# Side-chain replacements in an antibody Fv designed against RusA

A tryptophan on a helix, one turn from a phenylalanine, is the most distinctive residue of this site on endodeoxyribonuclease RusA. The same helix carries several basic side chains, and neighbouring strands and loops complete the surface.

Target sequence: MKYSFTIPGRMRGLNEYIDSCRRNAKGGGRMKRKEQDWVVFCIRNKFRGVHIKHPVIIHYHWYEPNRRRDLDNIAGFGHKVIQDALVECGVLANDGWKEVCGFTDTFSVSQKEPYITVELEEVIR

Starting Fv: VH: EVQLVESGGGLVQPGGSLRLSCAASGFSVRFSLINWVRQAPGKGLEWVSYISGVNDSTYYADSVKGRFTISRDNAKNSLYLQMNSLRAEDTAVYYCARNNPFYSDGEGPWHWGQGTLVTVSS VL: DIQLTQSPSSLSASVGDRVTITCQASQDIDDYLNWYQQKPGKAPKLLIYDADTLQTGVPSRFSGSGSGTDFTFTISSLQPEDIATYYCQQDHDLRPVTFGGGTKVEIK

The predicted pose of the binder on its target:
């Protein structure tokens, strides 16, 4: 079974997170909290009472405004934020190996409107 | 540059109808969270309605529920507020306001249009 | 809905004075508080977001502080062009966002 949702906008990446931590001891936590809160909003608007019980592969599709950011800068922070939001909403019980057994990333350009689509594919034996 | 331009305001009699438009540029309305906020003369700001870009969820203030309808036209990159059964207390300047959750340093999460005046009077 | 209680409702001060406006939320909103300036006939202008972060192009005499439920907006040295009404706004709960009642600032 597959579940999907969309996160409008261009999430900040790993370099922005590191810079925020360097400028202020609490800056990184503040930034991550705000990014995660928006993802939680998106999840709750799409899913009502969804609790996935089988392991998933998470397919991330990143629609970036241009090609300037390195792919691991985009995905590295984004995986943590999105997976933590899925756990906070109860869609996943946890983000360990039993719940998330893999992920994939694809990257495309959407100059006028960046966004992310997230697909959770249940893995059945 | 992000811009929001409201139009369609005017004078209307009680019980009448009016449709407001919000034309967006510099961003797509398709996935945006956009609100209508109003301000009666000499009064504060009052939230009216929003439409979510996530799943087209709509939400309304109790004072307008059942009379106002928010909608979006992605092809025209515009929002609308259909106002029916208008009352004197609906007299206000109506603003559209966009929430951008992933804002850049120095560019806050909210952008506002200039507003359009609606006057409901006999 | 999250209620915002803004104080004072109006004030008068001389040019050069330090002006302080407060906003109290009915529940913990972390730092999800914004400050707007509104001049007659104009749309609200965002000055401060995330309680304490200055919008680009806004003079440094404007500042904000606070988190949780108690927030403060300060004009360090009031200028004639600062005559306006100031509003706090929370965006912690987007269903709906809410506003303070406003503070009208005038020059003596």
């Amino acid at each position: 079974m597959k579940y999907s949702f969309t996160i409008p906008g261009r999430m900040r990446g790993l370099n922005e997170y590191i810079d925020s931590c360097r400028r202020n001891a609490k800056g990184g936590g503040r930034m991550k909290r705000k990014e995660q809160d928006w993802v939680v909003f998106c999840i709750r608007n799409k899913f009502r009472g969804v609790h996935i019980k089988h392991p998933v592969i998470i397919h991330y599709h990143w629609y970036e405004p241009n090609r300037r950011r390195d792919l691991d800068n985009i995905a590295g922070f984004g995986h943590k934020v999105i997976q933590d939001a899925l756990v906070e909403c109860g869609v996943l019980a946890n983000d360990g190996w039993k719940e998330v057994c893999g992920f994939t990333d694809t990257f495309s350009v959407s100059q006028k409107e960046p966004y992310i689509t997230v697909e959770l594919e249940e893995v059945i034996r | 540059e992000v811009q929001l331009v409201e139009s369609g305001g005017g004078l209307v009699q009680p019980g009448g109808s009016l449709r407001l438009s919000c034309a967006a540029s510099g961003f797509s309305v398709r996935f945006s969270l956009i609100n209508w906020v109003r301000q009666a003369p000499g009064k504060g700001l009052e939230w009216v309605s929003y439409i979510s870009g996530v799943n087209d969820s709509t939400y309304y203030a109790d004072s307008v529920k059942g009379r106002f309808t928010i909608s979006r036209d992605n092809a025209k990159n515009s929002l609308y507020l259909q106002m029916n059964s208008l009352r004197a207390e609906d007299t206000a300047v109506y603003y559209c306001a966009r929430n951008n959750p992933f804002y850049s340093d120095g560019e806050g999460p909210w952008h506002w249009g200039q507003g359009t005046l609606v006057t409901v009077s006999s | 809905d999250i209620q915002l209680t803004q104080s004072p409702s109006s004030l008068s001060a001389s040019v050069g004075d330090r002006v302080t406006i407060t906003c109290q939320a009915s529940q913990d909103i972390d730092d999800y508080l914004n400050w707007y300036q509104q001049k007659p006939g104009k749309a609200p202008k965002l000055l401060i977001y995330d309680a304490d972060t200055l919008q680009t192009g806004v003079p440094s005499r404007f500042s904000g502080s606070g988190s949780g439920t108690d927030f403060t907006f300060t004009i360090s040295s009031l200028q004639p062009e600062d005559i306006a009404t100031y509003y706090c706004q929370q965006d912690h709960d987007l269903r709906p966002v809410t506003f303070g009642g406003g503070t009208k600032v005038e020059i003596k």

Binder residues are marked HC (heavy chain) or LC (light chain), and unmarked residues belong to the target. Numbering is sequential along each chain and follows no antibody scheme. All structures and changes in binding described here are computational predictions, not experimental observations.

In the starting design, which is the first baseline, HC Pro101 and HC Phe102 lie against Trp38, while HC Leu33 and LC Leu94 meet Phe41. HC Phe31 and HC Val54 cover the area around Pro8, and LC aspartates pair with Arg30 and Lys34.

(1) Replacing HC Phe31 with Tyr in CDR-H1 and HC Val54 with Ser in CDR-H2 makes the modelled interface deteriorate sharply. In the baseline, the phenylalanine rests on Thr6, Pro8 and Tyr115, and the valine on Pro8 and Cys42. The variant cannot be placed reliably, so its contacts are unknown. Added hydroxyls may suit this largely nonpolar patch poorly, but neither replacement can be blamed alone. Both are dropped.

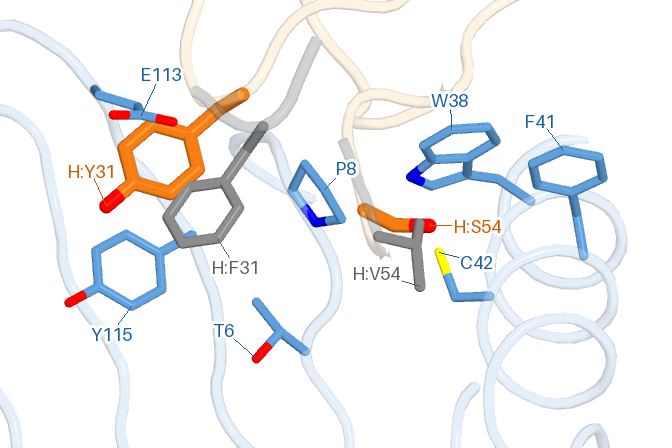
HC Phe31 to Tyr and HC Val54 to Ser are overlaid on the baseline pose, with old side chains gray, new ones orange, and target residues including Thr6, Pro8, Cys42 and Tyr115 blue. Throughout, dashed lines are the polar contacts of just the one model drawn; the discussion ignores those that don't recur across predictions.

(2) With HC Asn99 to Phe in CDR-H3, the modelled interface improves. The asparagine has no stable contact with the target, whereas the new ring lies against Trp38. Burying more of the tryptophan's aromatic surface probably accounts for the gain. This variant becomes the baseline.

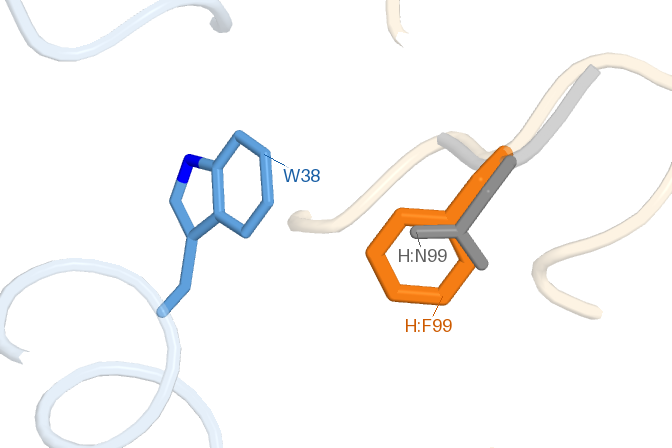
HC Asn99 to Phe is shown beside Trp38.

(3) HC Ser52 to Phe in CDR-H2 comes with HC Phe102 to Pro in CDR-H3, and the modelled interface improves greatly. Where the serine only grazes Phe41, HC Phe52 sits among Pro8, Trp38, Phe41, Cys42 and Asn45. HC Pro102 keeps contact with Glu35 but gives up Ile7, Gly9, Arg10, Met11 and Trp38. Nearby, HC Val54 shifts from Cys42 to Thr6, HC Ser57 gains a hydrogen bond to Asn45, HC Asn55 stops packing there, and HC Tyr103 loses its backbone bond to Arg12. Filling the space between strand and helix plausibly outweighs the losses, although this variant cannot divide the credit. Both replacements are carried forward.

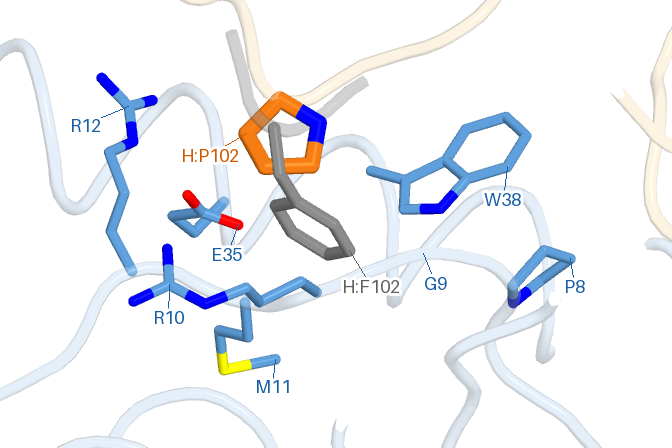
HC Phe102 to Pro is shown with Pro8 through Arg12, Glu35 and Trp38.

(4) LC Asp30 to Tyr in CDR-L1 leaves the modelled interface essentially unchanged. The aspartate only brushes Arg33 and the tyrosine finds no lasting partner, so the added ring seems to have nothing to bury. HC Pro102 loses contact with Glu35 at no evident cost. The baseline stands.

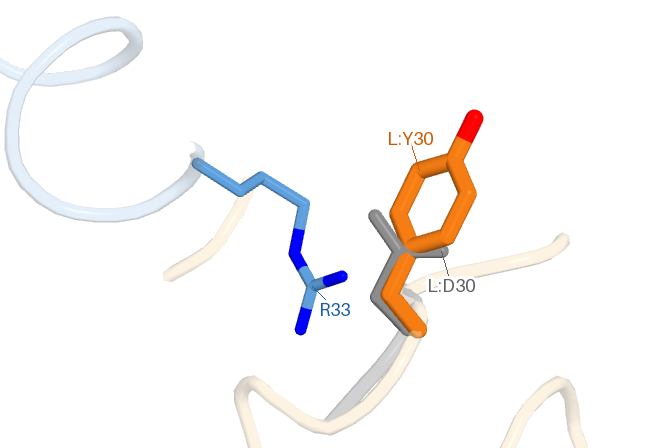
LC Asp30 to Tyr is shown near Arg33.

(5) After HC Pro101 to Arg in CDR-H3, the modelled interface is about as good as before. Arginine preserves the packing on Trp38 and adds a salt bridge to Glu35 and a hydrogen bond to the Arg10 backbone. HC Tyr103 also reaches Arg10, while HC Pro102 leaves Glu35. The cost of desolvating and ordering a long, charged side chain may cancel the new bonds. Proline is retained.

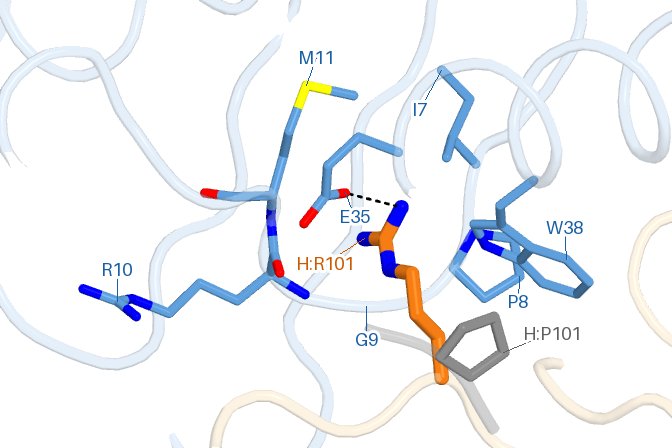
HC Pro101 to Arg is shown with Ile7 through Met11, Glu35 and Trp38.

(6) HC Tyr50 to Phe in CDR-H2 makes no appreciable difference to the modelled interface. Removing the hydroxyl removes a hydrogen bond to Asn45 and leaves the ring without a steady partner. Elsewhere, LC Arg95 gains contact with Phe41 and HC Pro102 loses Glu35. The hydrogen bond may be worth little more than one to water. The replacement is not kept.

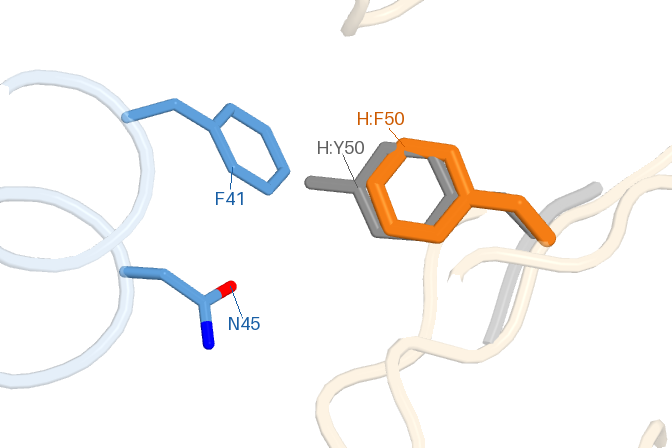
HC Tyr50 to Phe is shown with Phe41 and Asn45.

(7) When HC Ser57 to Tyr in CDR-H2 is paired with LC Asp30 to Gln, the modelled interface holds level. Tyrosine trades the serine's hydrogen bond to Asn45 for one to Arg48 and packs against both residues, while HC Asn55 gains a hydrogen bond to Asn45. The glutamine settles against Arg33, and HC Pro102 again leaves Glu35. Gains and losses appear to balance, and the baseline is unchanged.

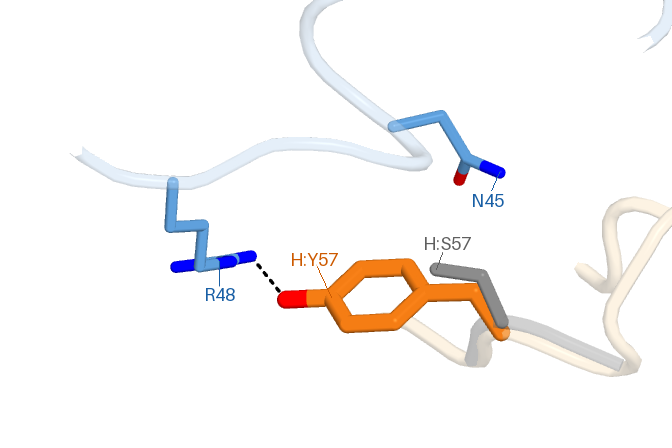
HC Ser57 to Tyr is shown with Asn45 and Arg48.

(8) The next variant combines HC Leu33 to Asn in CDR-H1 with LC Arg95 to Asn in CDR-L3, and the modelled interface deteriorates. The leucine's packing on Phe41 gives way to a glancing contact with Trp38, and HC Phe52 loses Pro8, although HC Pro102 gains Gly9. LC Asn95 makes no stable contact, but it removes a positive charge close to Arg48, which should help. Lost hydrophobic packing is therefore the likelier cause, though it is not isolated. Neither replacement is adopted.

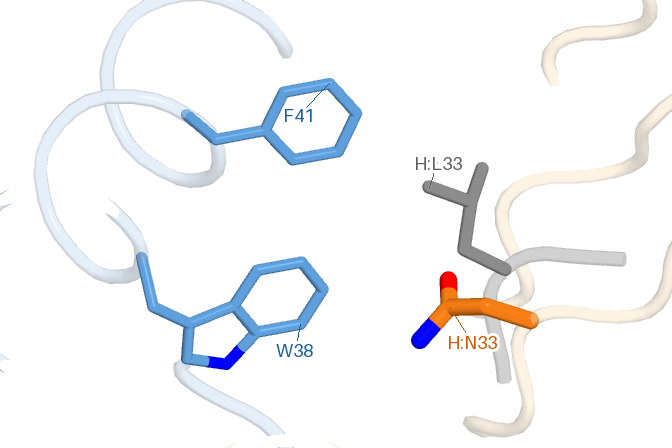
HC Leu33 to Asn is shown with Trp38 and Phe41.

(9) With HC Phe52 to Ser and LC Asp30 to Gln, the modelled interface deteriorates severely. The ring's contacts with Pro8, Trp38, Phe41 and Cys42 vanish, and the serine hardly reaches Asn45. HC Asn55 packs against Asn45, but HC Ser57 loses its hydrogen bond there and HC Val54 loses Thr6. The glutamine only skims Arg33 and Asp37 and is tolerated in variant 7, which points to the missing ring. The baseline stays.

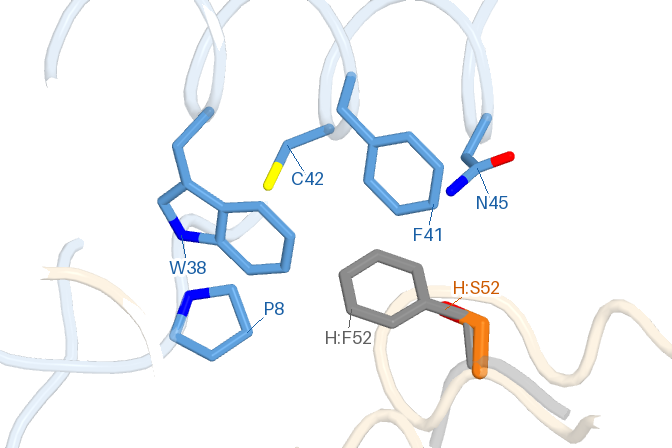
HC Phe52 to Ser is shown among Pro8, Trp38, Phe41, Cys42 and Asn45.

(10) HC Arg30 to His in CDR-H1 accompanies HC Phe52 to Ser, and the modelled interface again deteriorates by a wide margin. Neither side chain at HC position 30 engages the target steadily. The serine forfeits the ring's packing, and new contacts from HC Asn55 to Asn45 and Lys46 do not compensate. A similar loss with a different companion replacement strongly suggests that HC Phe52 is an anchor. The variant is discarded.

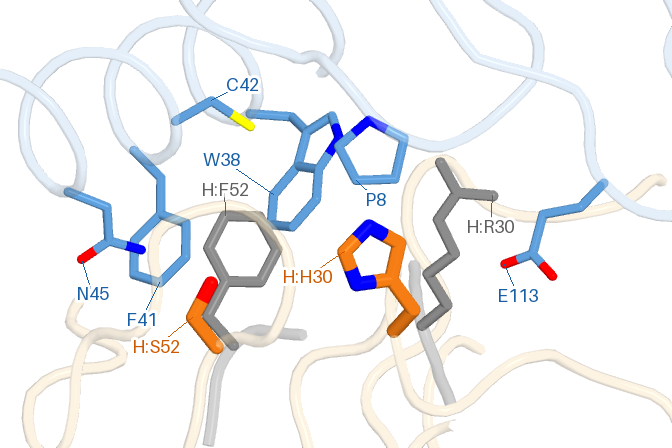
HC Phe52 to Ser and HC Arg30 to His are shown with Pro8, Trp38, Phe41, Cys42, Asn45 and Glu113.

(11) HC Val54 to Leu has little net effect on the modelled interface. Valine rests on Thr6 and Pro8, whereas the longer leucine makes only marginal contact with Thr6. HC Asn55 loses its hydrogen bond to the Asn45 backbone, and a new salt bridge from HC Arg30 to Glu113 may offset these losses. Valine remains.

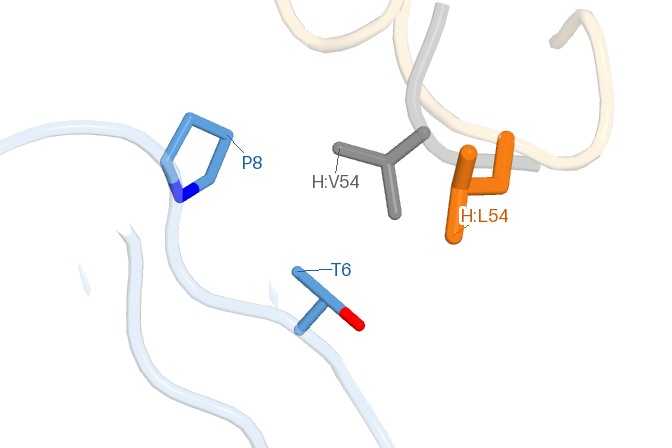
HC Val54 to Leu is shown with Thr6 and Pro8.

(12) Following HC Asn55 to Ala in CDR-H2, the modelled interface improves. A hydrogen bond to the Asn45 backbone gives way to packing by the methyl group, and HC Ser57 now lies against Asn45 as well as bonding to it. Contacts from HC Ser28 to Glu113 and from HC Pro102 to Glu35 lapse. The small side chain may let the loop fit more closely without the cost of desolvating an amide. This variant is the new baseline.

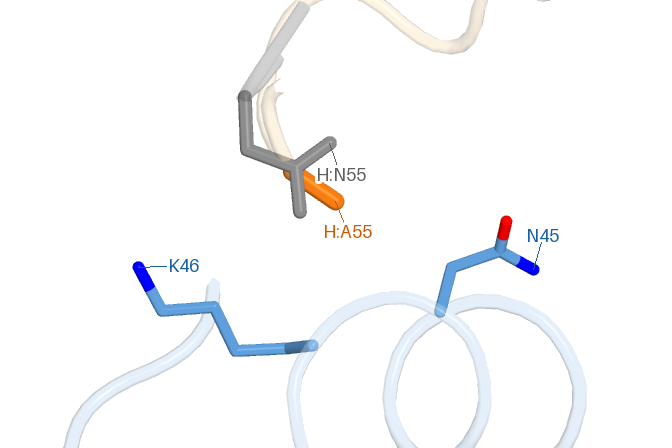
HC Asn55 to Ala is shown with Asn45 and Lys46.

(13) With HC Val54 to His, the modelled interface deteriorates. Histidine forms a hydrogen bond to Thr6 but loses the valine's packing on Thr6 and Pro8. Added contacts elsewhere, with Glu113, Trp38 and Lys34, do not rescue it. Since leucine also loses packing yet is tolerated, the polarity or shape of the imidazole may be the problem. The baseline keeps valine.

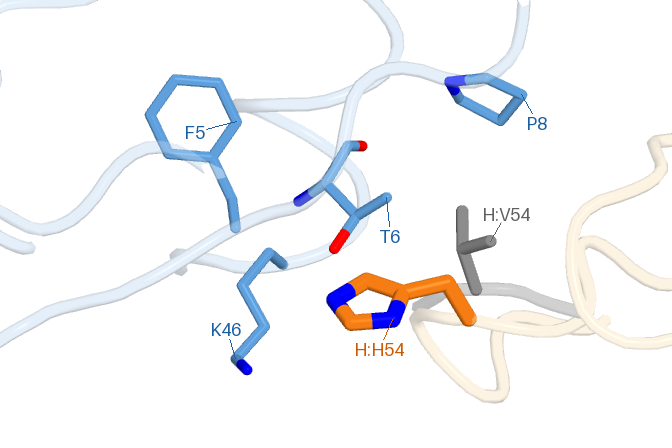
HC Val54 to His is shown with Phe5, Thr6, Pro8 and Lys46.

(14) HC Pro102 to Glu leaves the modelled interface much as it is. In this baseline the proline scarcely reaches Arg12, while glutamate lies along Gly9 and Arg10 and hydrogen-bonds to the Arg10 backbone. As in variant 5, polar contacts with this loop may only repay the cost of shedding water. The replacement is not carried forward.

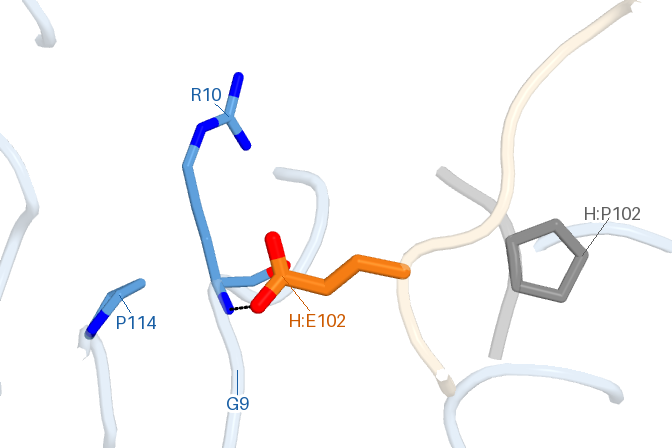
HC Pro102 to Glu is shown with Gly9, Arg10 and Pro114.

(15) HC Ala55 to Ser and HC Ser57 to His together cause the modelled interface to deteriorate. HC Ser55 retains only a trace of the alanine's contact with Asn45. HC His57 keeps the hydrogen bond and packing at Asn45, adds a bond to its backbone and reaches Lys46. These richer contacts do not explain the decline; lost methyl packing or the bulk of histidine could be responsible. Both replacements are set aside.

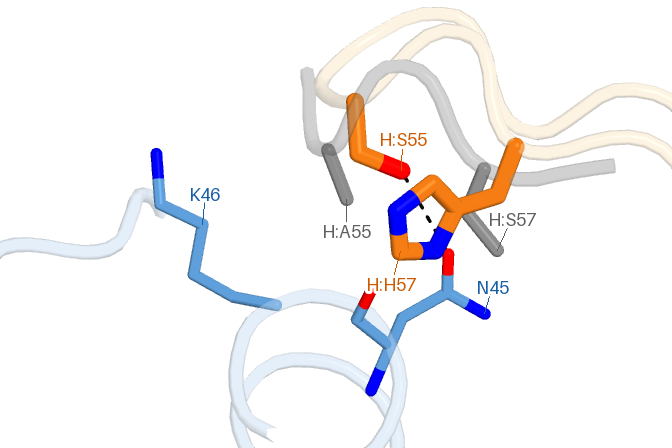
HC Ser57 to His and HC Ala55 to Ser are shown with Asn45 and Lys46.

(16) When HC Ser57 to Tyr is made alone, the modelled interface deteriorates. Tyrosine again packs on Asn45 and Arg48 and bonds to Arg48, at the expense of the serine's hydrogen bond to Asn45. In the neutral variant 7, HC Asn55 supplies a substitute bond, which an alanine side chain cannot do. That may explain the difference, although variant 7 also carries LC Gln30. Serine is retained.

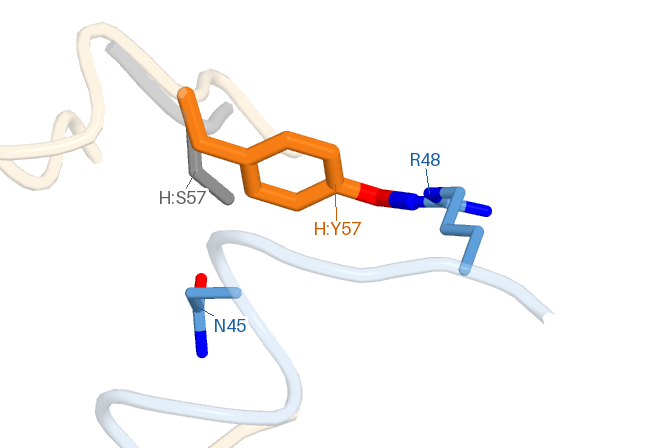
HC Ser57 to Tyr is shown beside Asn45 and Arg48.

The best design overall is variant 12, which carries HC Ser52 to Phe, HC Asn55 to Ala, HC Asn99 to Phe and HC Phe102 to Pro. Its interface is modelled with confidence and is predicted to be far better than the starting one.

Final Fv: VH: EVQLVESGGGLVQPGGSLRLSCAASGFSVRFSLINWVRQAPGKGLEWVSYIFGVADSTYYADSVKGRFTISRDNAKNSLYLQMNSLRAEDTAVYYCARFNPPYSDGEGPWHWGQGTLVTVSS VL: DIQLTQSPSSLSASVGDRVTITCQASQDIDDYLNWYQQKPGKAPKLLIYDADTLQTGVPSRFSGSGSGTDFTFTISSLQPEDIATYYCQQDHDLRPVTFGGGTKVEIK

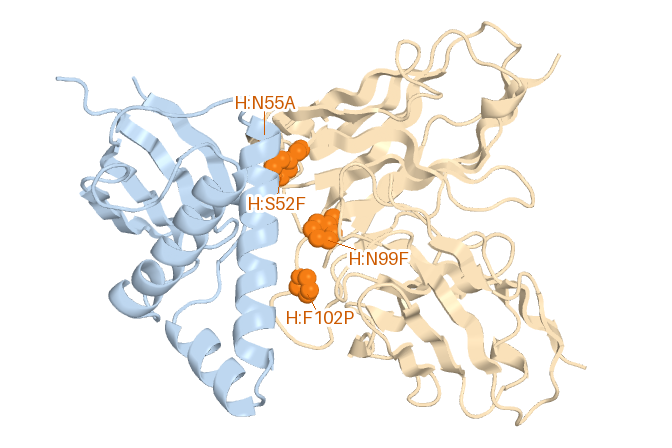
The final complex is shown with the target pale blue, the binder pale orange and the side chains that differ from the start as orange spheres.

The predictions favor a hydrophobic core around Trp38 and Phe41. Phenylalanine at HC 52 spans Pro8 and the helix, phenylalanine at HC 99 covers Trp38, and leucines at HC 33 and LC 94 flank Phe41. Beside this core, they favor an aliphatic residue at HC 54, alanine at HC 55 and a small hydrogen-bonding partner for Asn45 at HC 57. In the final model, aspartates at LC 30, 31, 50 and 52 meet the basic patch of Arg30, Arg33 and Lys34, although only LC 30 is varied, and it appears tolerant. Extra polar contacts from HC 101 or HC 102 bring no predicted gain. The changes to avoid are removing the ring at HC 52, placing a bulky residue at HC 57 alongside HC Ala55, and introducing polar side chains at HC 54 or, less certainly, at HC 31 and HC 33.